# Side-chain replacements in a minibinder against a putative pterin-4-alpha-carbinolamine dehydratase

The site on this putative bacterial pterin-4-alpha-carbinolamine dehydratase poses a mixed chemical problem. A proline-rich loop offers nonpolar patches and exposed backbone, while the neighboring helices combine small side chains with positively charged arginines. The binder, a 73-residue protein with three helices, must accommodate both. Structures and outcomes alike come from a predictive model rather than from experiment.

Target: MSNLKDEKCVPCMGGIPPLSLAAIRTYQPEAPDWELLEEDGIQKIRRNFAFDKYPLALAFVQQVGMLAEDEGHHPVMVVEWGRVTVTWWTHKIKGLHRNDFIMAAKSDDLYQALVAN

Starting binder: QTPEEDEALIELVDYEQEIGRKLMAGKDPELKRLFAEYMIAAKASDNAPDDKALLAALMETVRAIVDHMKRQQ

Co-folded model of the target and the binder:
Amino acid sequence: MSNLKDEKCVPCMGGIPPLSLAAIRTYQPEAPDWELLEEDGIQKIRRNFAFDKYPLALAFVQQVGMLAEDEGHHPVMVVEWGRVTVTWWTHKIKGLHRNDFIMAAKSDDLYQALVAN
Amino acid sequence: QTPEEDEALIELVDYEQEIGRKLMAGKDPELKRLFAEYMIAAKASDNAPDDKALLAALMETVRAIVDHMKRQQ
């Protein structure tokens, strides 16, 4: 089976509905630490990443930002002392797309690599 | 959700771009009908996510779309 972290994002067509909850559940095992939430009727996934050093949190934000540019899909990120909050959703469809889970899995991989050292 | 249900949901996502193109072109009335049924079933299942009968109804619409797309290969 392919891992989401190894997939590339695809252009999202605006006429396609967001993923159903059933479809979201097929992806959740690939991004188990990401919370499903709804804001203003828009489903999103969000994870808090812990850091004990602010420069490392900034480095993580930069790595996720570069990943976002490479894939053409961008998150909301909030950086604070000790924490980076990353939120993925797809604006064009006002909800979740497979791309959001691809990016969540890649964000996790970047974090693991960064804090393992 | 069963592994078979997960696989069908993933297959539907794999056809997303082709489905979108066909719906925009308006030249596949069966797909338009199937997708309308899917949208209704998906909304009903989302509103009652623990209802196994609604999930089963949703999965029937998913399989119907996937089968339709496969027949056009």

Each variant is made from, and compared with, the reference: the best design up to that point. Replacements are always in the binder.

## Replacements at Asp14, Gln17 and Leu58

The binder bearing arginine in place of Asp14, methionine in place of Gln17 and isoleucine in place of Leu58 is predicted to bind far worse than the reference. No reliable complex emerges. In the reference, Asp14 forms a salt bridge with target Arg98, while Gln17 hydrogen-bonds to the backbone of target Pro11 and packs against Met13. Arginine would bring like charges together and methionine cannot donate that bond, but the individual effects are unresolved.

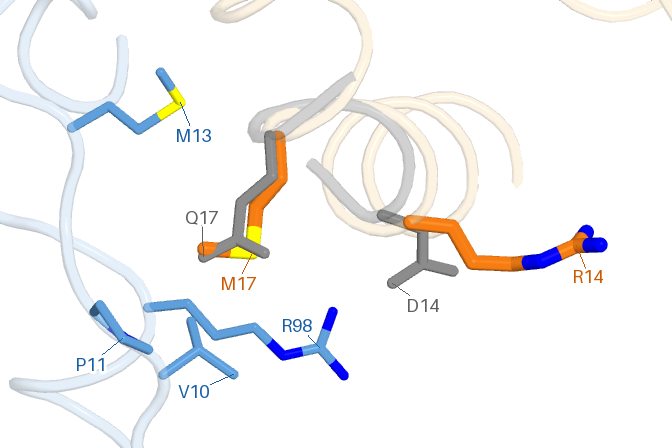
Arg14 and Met17 overlaid on the reference pose near target Val10, Pro11, Met13 and Arg98, with old side chains gray, new ones orange and target residues blue. The close-ups each come from a single predicted structure, whose polar contacts are dashed; only those that persist from model to model count as bonds in the text.

## Tryptophan in place of Gln1

With tryptophan in place of Gln1, the complex is expected to be much less stable. Its geometry becomes uncertain. The terminal glutamine lies against target Ala22 and Arg25 and hydrogen-bonds to the Ala22 backbone, an arrangement that a bulky ring probably cannot reproduce.

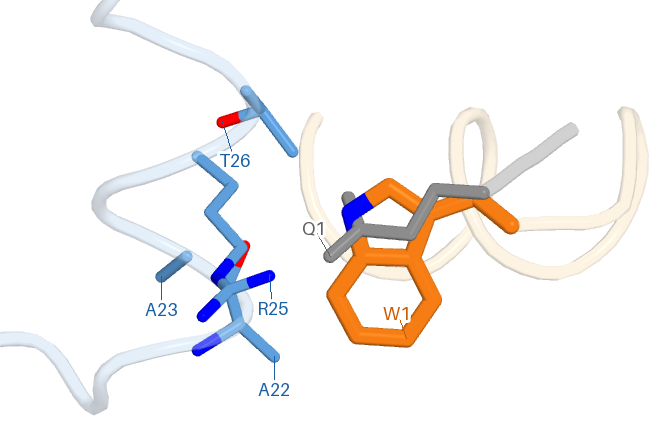
Tryptophan in place of Gln1, near target Ala22, Ala23, Arg25 and Thr26.

## Replacements at Val13, Glu16 and Leu58

Modelled binding is severely impaired with glutamine in place of Val13, serine in place of Glu16 and glutamate in place of Leu58. The model settles on no pose. In the reference, Val13 rests against target Arg98, and Glu16 against target Ile16 and His97, hydrogen-bonding to the histidine. Serine may be too short for that bond, although no replacement can be singled out.

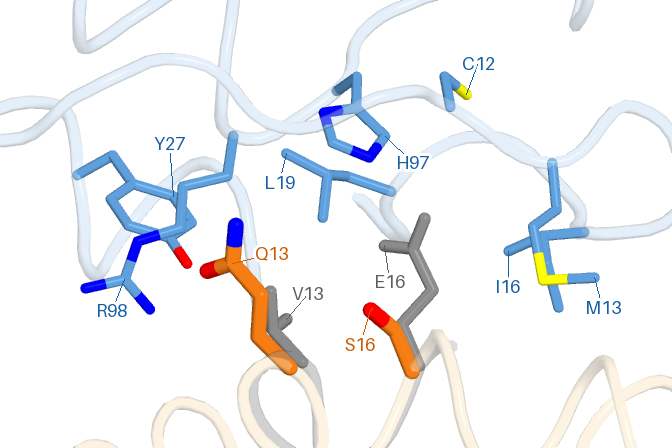
Gln13 and Ser16 overlaid on the reference pose near target Ile16, His97 and Arg98.

## Asparagine in place of Asp6

Asparagine in place of Asp6 is predicted to leave the binder binding more tightly. Both side chains, in the first helix, pack against target Thr26, while binder Ile10 loses its contact with that threonine. The contacts do not explain the gain, though a neutral amide may be cheaper to shield from water than a carboxylate. This variant becomes the reference.

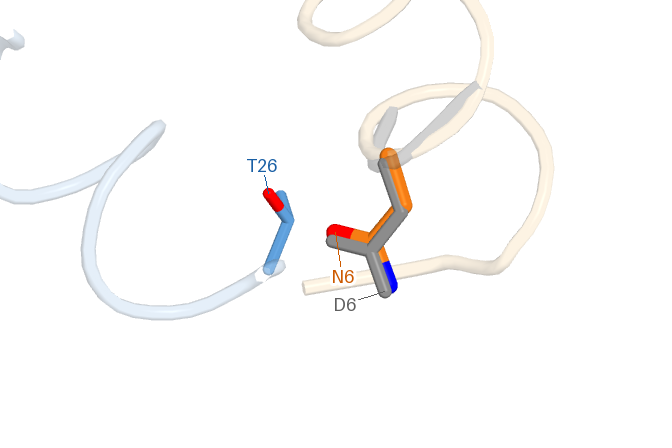
Asparagine in place of Asp6, beside target Thr26.

## Phenylalanine in place of Asp46

What phenylalanine in place of Asp46 produces in the model is much weaker binding. No dependable pose remains. From the second helix, the aspartate contacts target Ser20 and Leu21 and hydrogen-bonds to the Leu21 backbone. A phenyl ring cannot make that bond and may crowd the start of the target helix.

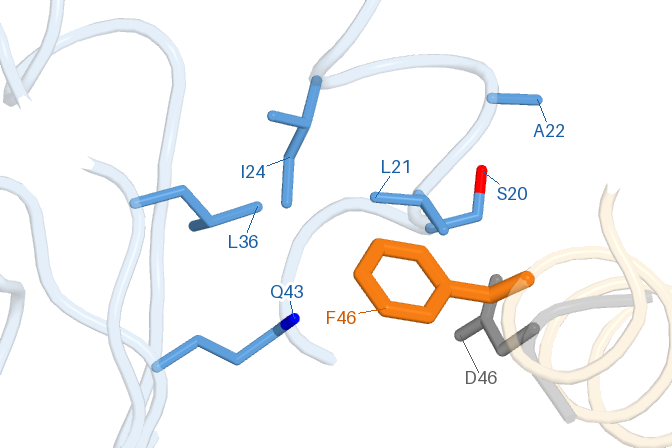
Phe46 overlaid on the reference pose near target Ser20, Leu21 and Ala22.

## Glutamate in place of Ala42

The model indicates that glutamate in place of Ala42 greatly weakens the interface. The alanine, in the second helix, only grazes target Ser20, and the variant cannot be placed with confidence. A carboxylate may be poorly matched to the backbone carbonyls of the nearby target loop.

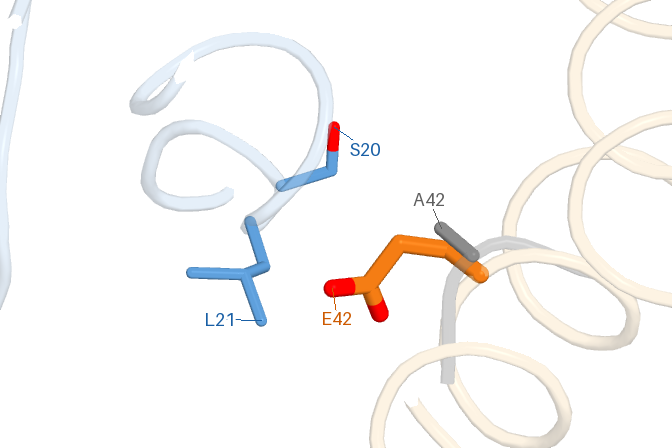
Glu42 overlaid on the reference pose near target Ser20 and Leu21.

## Histidine in place of Leu9

The binder bearing histidine in place of Leu9 is predicted to hold the target far less well. Its position on the target is unresolved. The leucine, in the first helix, covers target Ala22, Ala23 and Thr26, whose methyl groups presumably suit an aliphatic side chain better than a polar ring.

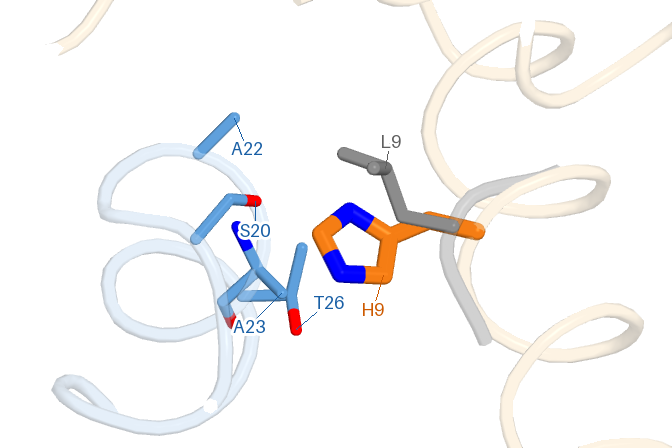
His9 overlaid on the reference pose near target Ala22, Ala23 and Thr26.

## Phenylalanine in place of Asn6

If the binder acquires phenylalanine in place of Asn6, the computed complex is far less stable. No credible pose is found. Aspartate and asparagine both fit against target Thr26, suggesting that this position suits a compact polar group better than a large hydrophobic one.

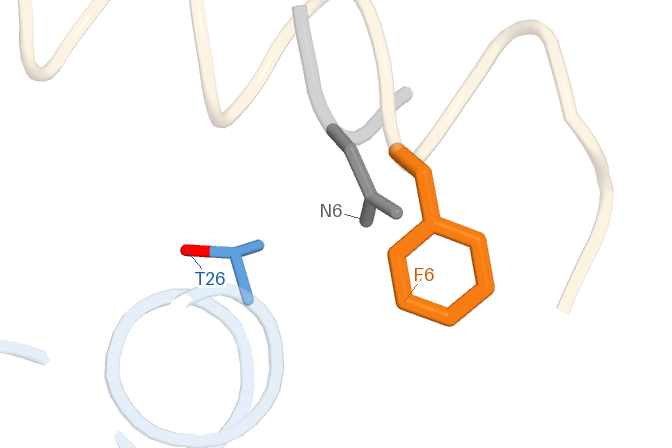
Phenylalanine in place of Asn6, near target Thr26.

## Replacements at Gln1, Leu55 and Leu58

Predicted binding is heavily impaired with glutamate in place of Gln1, arginine in place of Leu55 and isoleucine in place of Leu58. The model yields no trustworthy complex. Glutamate lacks the amide donor that Gln1 can offer the target Ala22 backbone, and both leucines, in the third helix, lightly touch that alanine in the reference. Any of the three could be responsible.

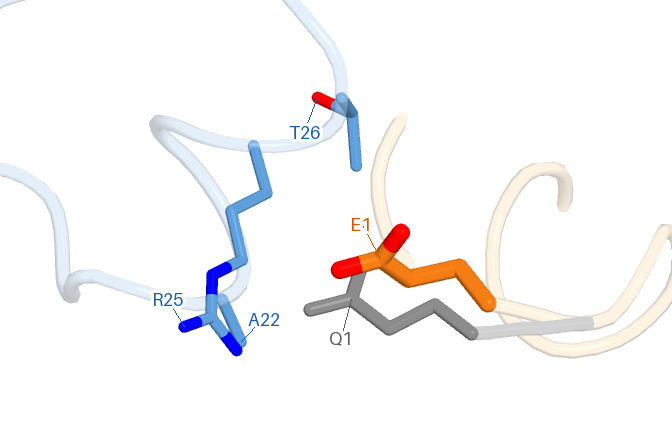
Glu1 overlaid on the reference pose near target Ala22, Arg25 and Thr26.

## Isoleucine in place of Leu58

Alone, isoleucine in place of Leu58 is expected to leave the binder binding much less tightly. The pose is again uncertain. The leucine's marginal contact with target Ser20 and Ala22 does not explain this, but branching close to the backbone may disturb helix packing. This replacement could account for both earlier losses that include it, so those say little about their other replacements.

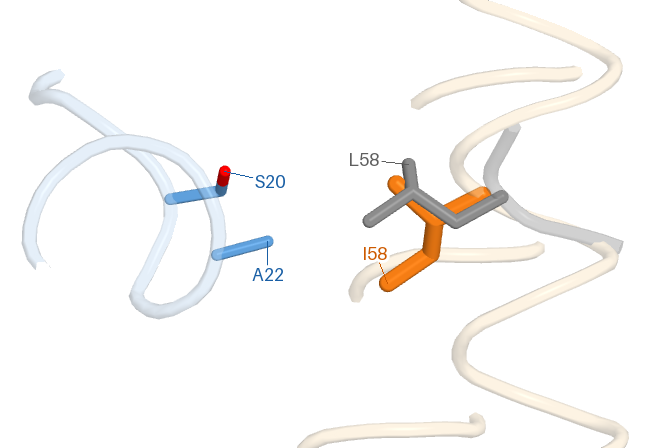
Ile58 overlaid on the reference pose near target Ser20 and Ala22.

## Replacements at Glu16, Arg21 and Tyr38

Together, lysine in place of Glu16, methionine in place of Arg21 and tryptophan in place of Tyr38 produce far weaker predicted binding. No well-defined complex forms. In the reference, binder Arg21 packs against target Met13, and Tyr38 brushes target Ser20. Lysine would disrupt the Glu16 hydrogen bond to target His97 and put positive charge near Arg98, a plausible cause that is not isolated.

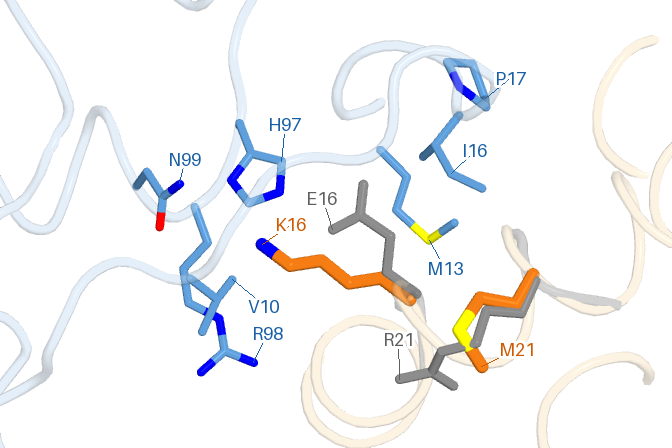
Lys16 and Met21 overlaid on the reference pose near target Met13, Ile16, His97 and Arg98.

## Arginine in place of Ala42

According to the model, arginine in place of Ala42 strengthens the interface. Where alanine hardly reaches target Ser20, arginine packs against it and hydrogen-bonds to the Pro18 backbone. Binder Met39 also regains contact with target Pro17. A long hydrogen-bond donor appears to suit the loop's carbonyls, consistent with the glutamate result. This variant becomes the reference.

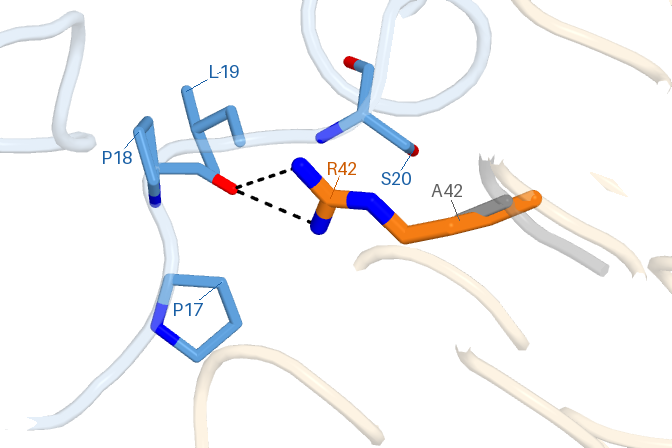
Arginine in place of Ala42, beside target Pro17, Pro18, Leu19 and Ser20.

## Serine in place of Asp51

The binder bearing serine in place of Asp51 is predicted to bind about as well as the reference. Neither residue at this loop position makes lasting contact with the target. Neighboring Asp50 loses a salt bridge to target Arg25, apparently at little cost. The reference is unchanged.

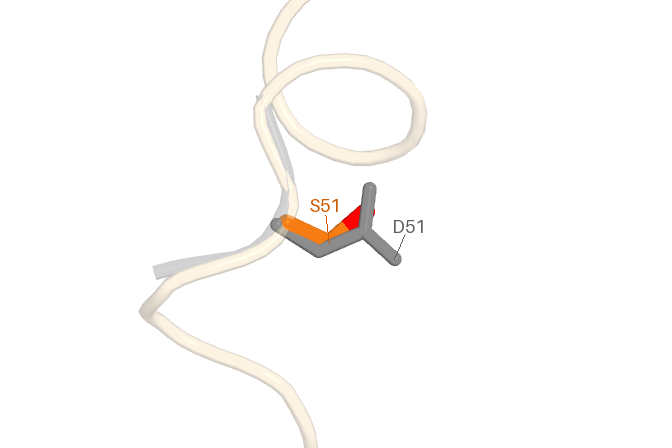
Serine in place of Asp51, with no target residue close enough to be drawn.

## Threonine in place of Leu9

With threonine in place of Leu9, the complex is expected to be less stable. Leucine contacts target Ala22 and Thr26 in the current reference, whereas threonine packs only against Ala23. Binder Gln1 and Asn6 gain hydrogen bonds to target Thr26, and Ile10 packs against it, but these seem not to compensate for the leucine's nonpolar coverage.

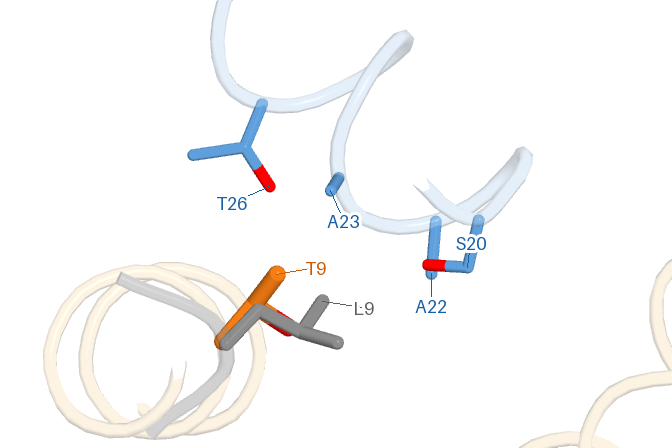
Threonine in place of Leu9, near target Ala22, Ala23 and Thr26.

## Replacements at Arg21, Asp46 and Pro49

Computed binding is sharply impaired with methionine in place of Arg21, isoleucine in place of Asp46 and valine in place of Pro49. No reliable pose results. Isoleucine cannot keep the aspartate's hydrogen bond to the target Leu21 backbone. Pro49, in a binder loop, packs against that leucine and hydrogen-bonds through its backbone to target Arg25, so valine may disturb the same patch. The effects cannot be separated.

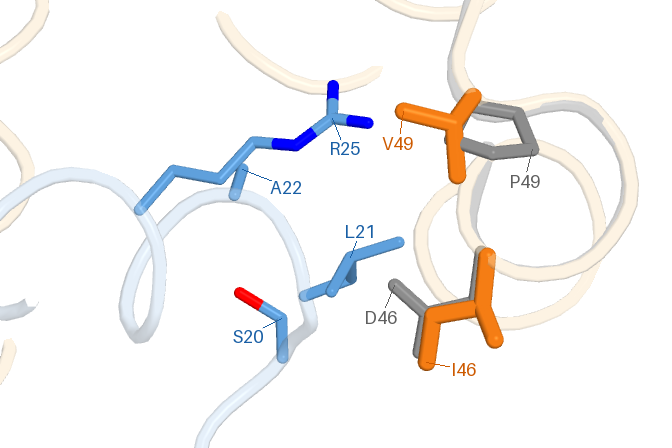
Ile46 and Val49 overlaid on the reference pose near target Ser20, Leu21, Ala22 and Arg25.

## Replacements at Leu9, Tyr38 and Asp46

Arginine in place of Leu9, tryptophan in place of Tyr38 and asparagine in place of Asp46 are together predicted to loosen binding greatly. The model cannot place this variant reliably. Arginine brings charge to the leucine's patch on target Ala22 and Thr26, tryptophan adds bulk near Ser20, and asparagine may accept the Leu21 backbone hydrogen bond less well. None is tested alone.

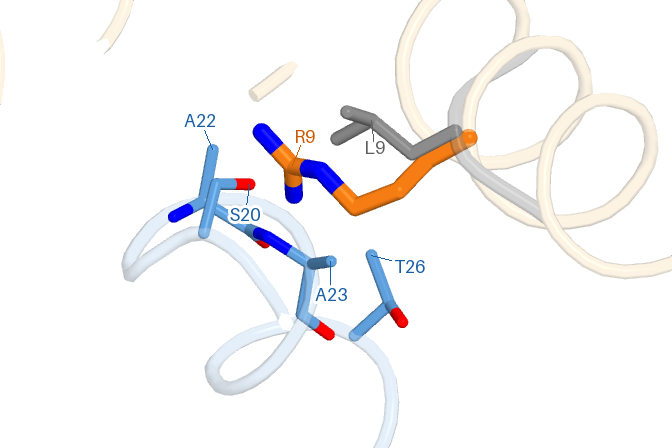
Arg9 overlaid on the reference pose near target Ala22, Ala23 and Thr26.

## Asparagine in place of Arg42

What asparagine in place of Arg42 produces is much weaker modelled binding. It still packs against target Ser20, but the hydrogen bond to the Pro18 backbone disappears. A donor evidently needs sufficient reach here, and positive charge may also help.

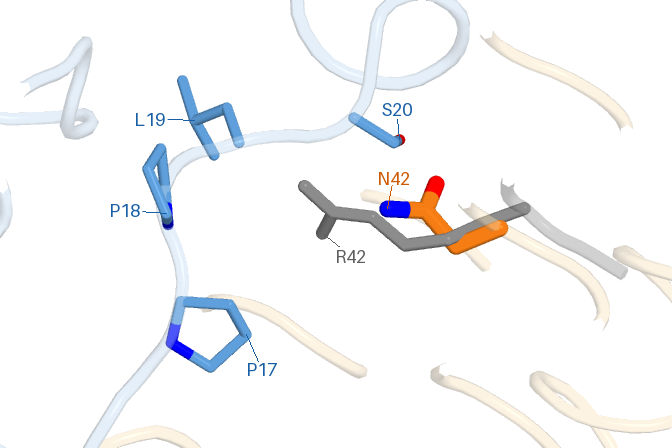
Asparagine in place of Arg42, beside target Pro18, Leu19 and Ser20.

## Replacements at Met24, Ala36 and Leu58

The model indicates that lysine in place of Met24, lysine in place of Ala36 and glutamate in place of Leu58 together strengthen the interface. Met24 skims target Met13 in the reference, but neither lysine contacts the target consistently. Glu58 exchanges the leucine's faint contact with target Ala22 for a hydrogen bond to Ser20. Binder Leu9 gains contact with target Ala23 and Asp46 with Ser20, while the Asp50 salt bridge to target Arg25 is lost.

The new hydrogen bond is a plausible contributor, but Glu58 is not isolated, and it also occurs in the poorly scoring variant with Gln13 and Ser16. All three replacements pass into the new reference.

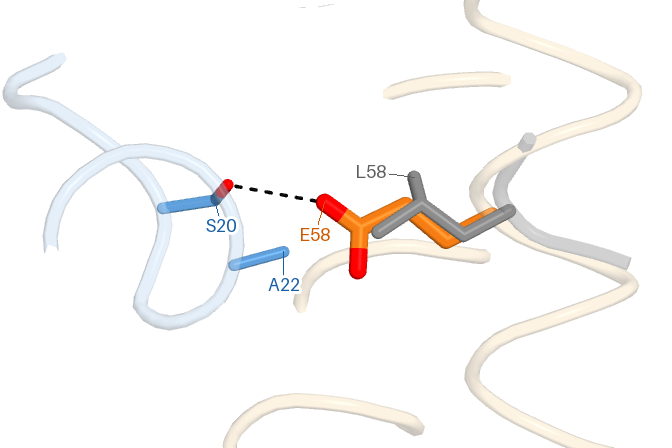
Glutamate in place of Leu58, near target Ser20 and Ala22.

## Glutamine in place of Asp46

The binder bearing glutamine in place of Asp46 is predicted to bind less well than the reference. Glutamine keeps the hydrogen bond to the target Leu21 backbone but packs against Leu21 instead of Ser20. Binder Arg42 gains contact with target Pro17 yet loses a hydrogen bond to the Leu19 backbone, and Pro49 loses contact with Leu21. The longer, neutral side chain appears to unsettle its neighbors, and the reference stands.

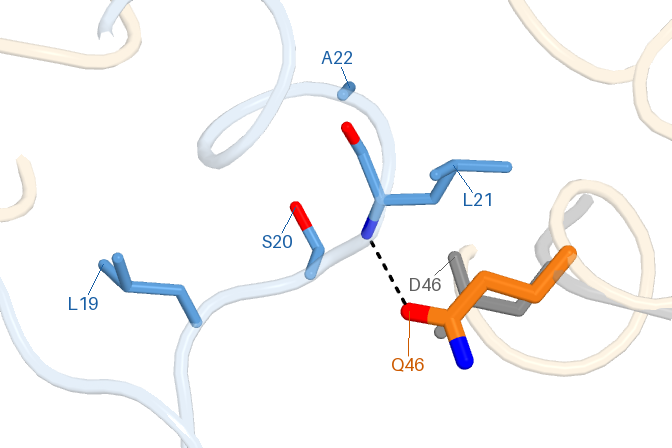
Glutamine in place of Asp46, beside target Leu19, Ser20, Leu21 and Ala22.

## The final design

The best design carries Asn6, Lys24, Lys36, Arg42 and Glu58. It has a confidently modelled interface and is predicted to bind far better than the starting binder.

Final binder: QTPEENEALIELVDYEQEIGRKLKAGKDPELKRLFKEYMIARKASDNAPDDKALLAAEMETVRAIVDHMKRQQ

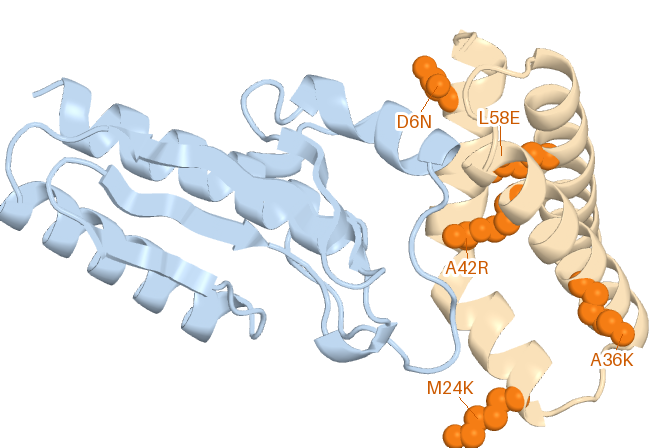
The final complex, with the target pale blue, the binder pale orange and side chains that differ from the start as orange spheres.

## What the target wants from a binder

Around target residues Pro18 to Leu21, the predictions favor polar side chains of the appropriate length. These are a long donor, Arg42, for the Pro18 and Leu19 backbone, and a short acceptor, Asp46, for the Leu21 backbone. Glu58 adds a hydrogen bond to Ser20, though its separate value is unknown. On the target helix bearing Ala22, Ala23 and Thr26, they favor aliphatic Leu9 alongside the amides of Gln1 and Asn6.

The remaining contacts are retained but not tested singly. Binder Val13, Asp14 and Glu16 supply packing and acidic partners for target His97 and Arg98. Binder Gln17 bonds to the target Pro11 backbone and, with Arg21, rests against Met13, while binder Phe35 and Met39 cover target Pro17.

The predictions disfavor bulky aromatics at binder positions 1, 6 and 46, polar replacements for Leu9, glutamate or asparagine at 42, glutamine at 46 and isoleucine at 58.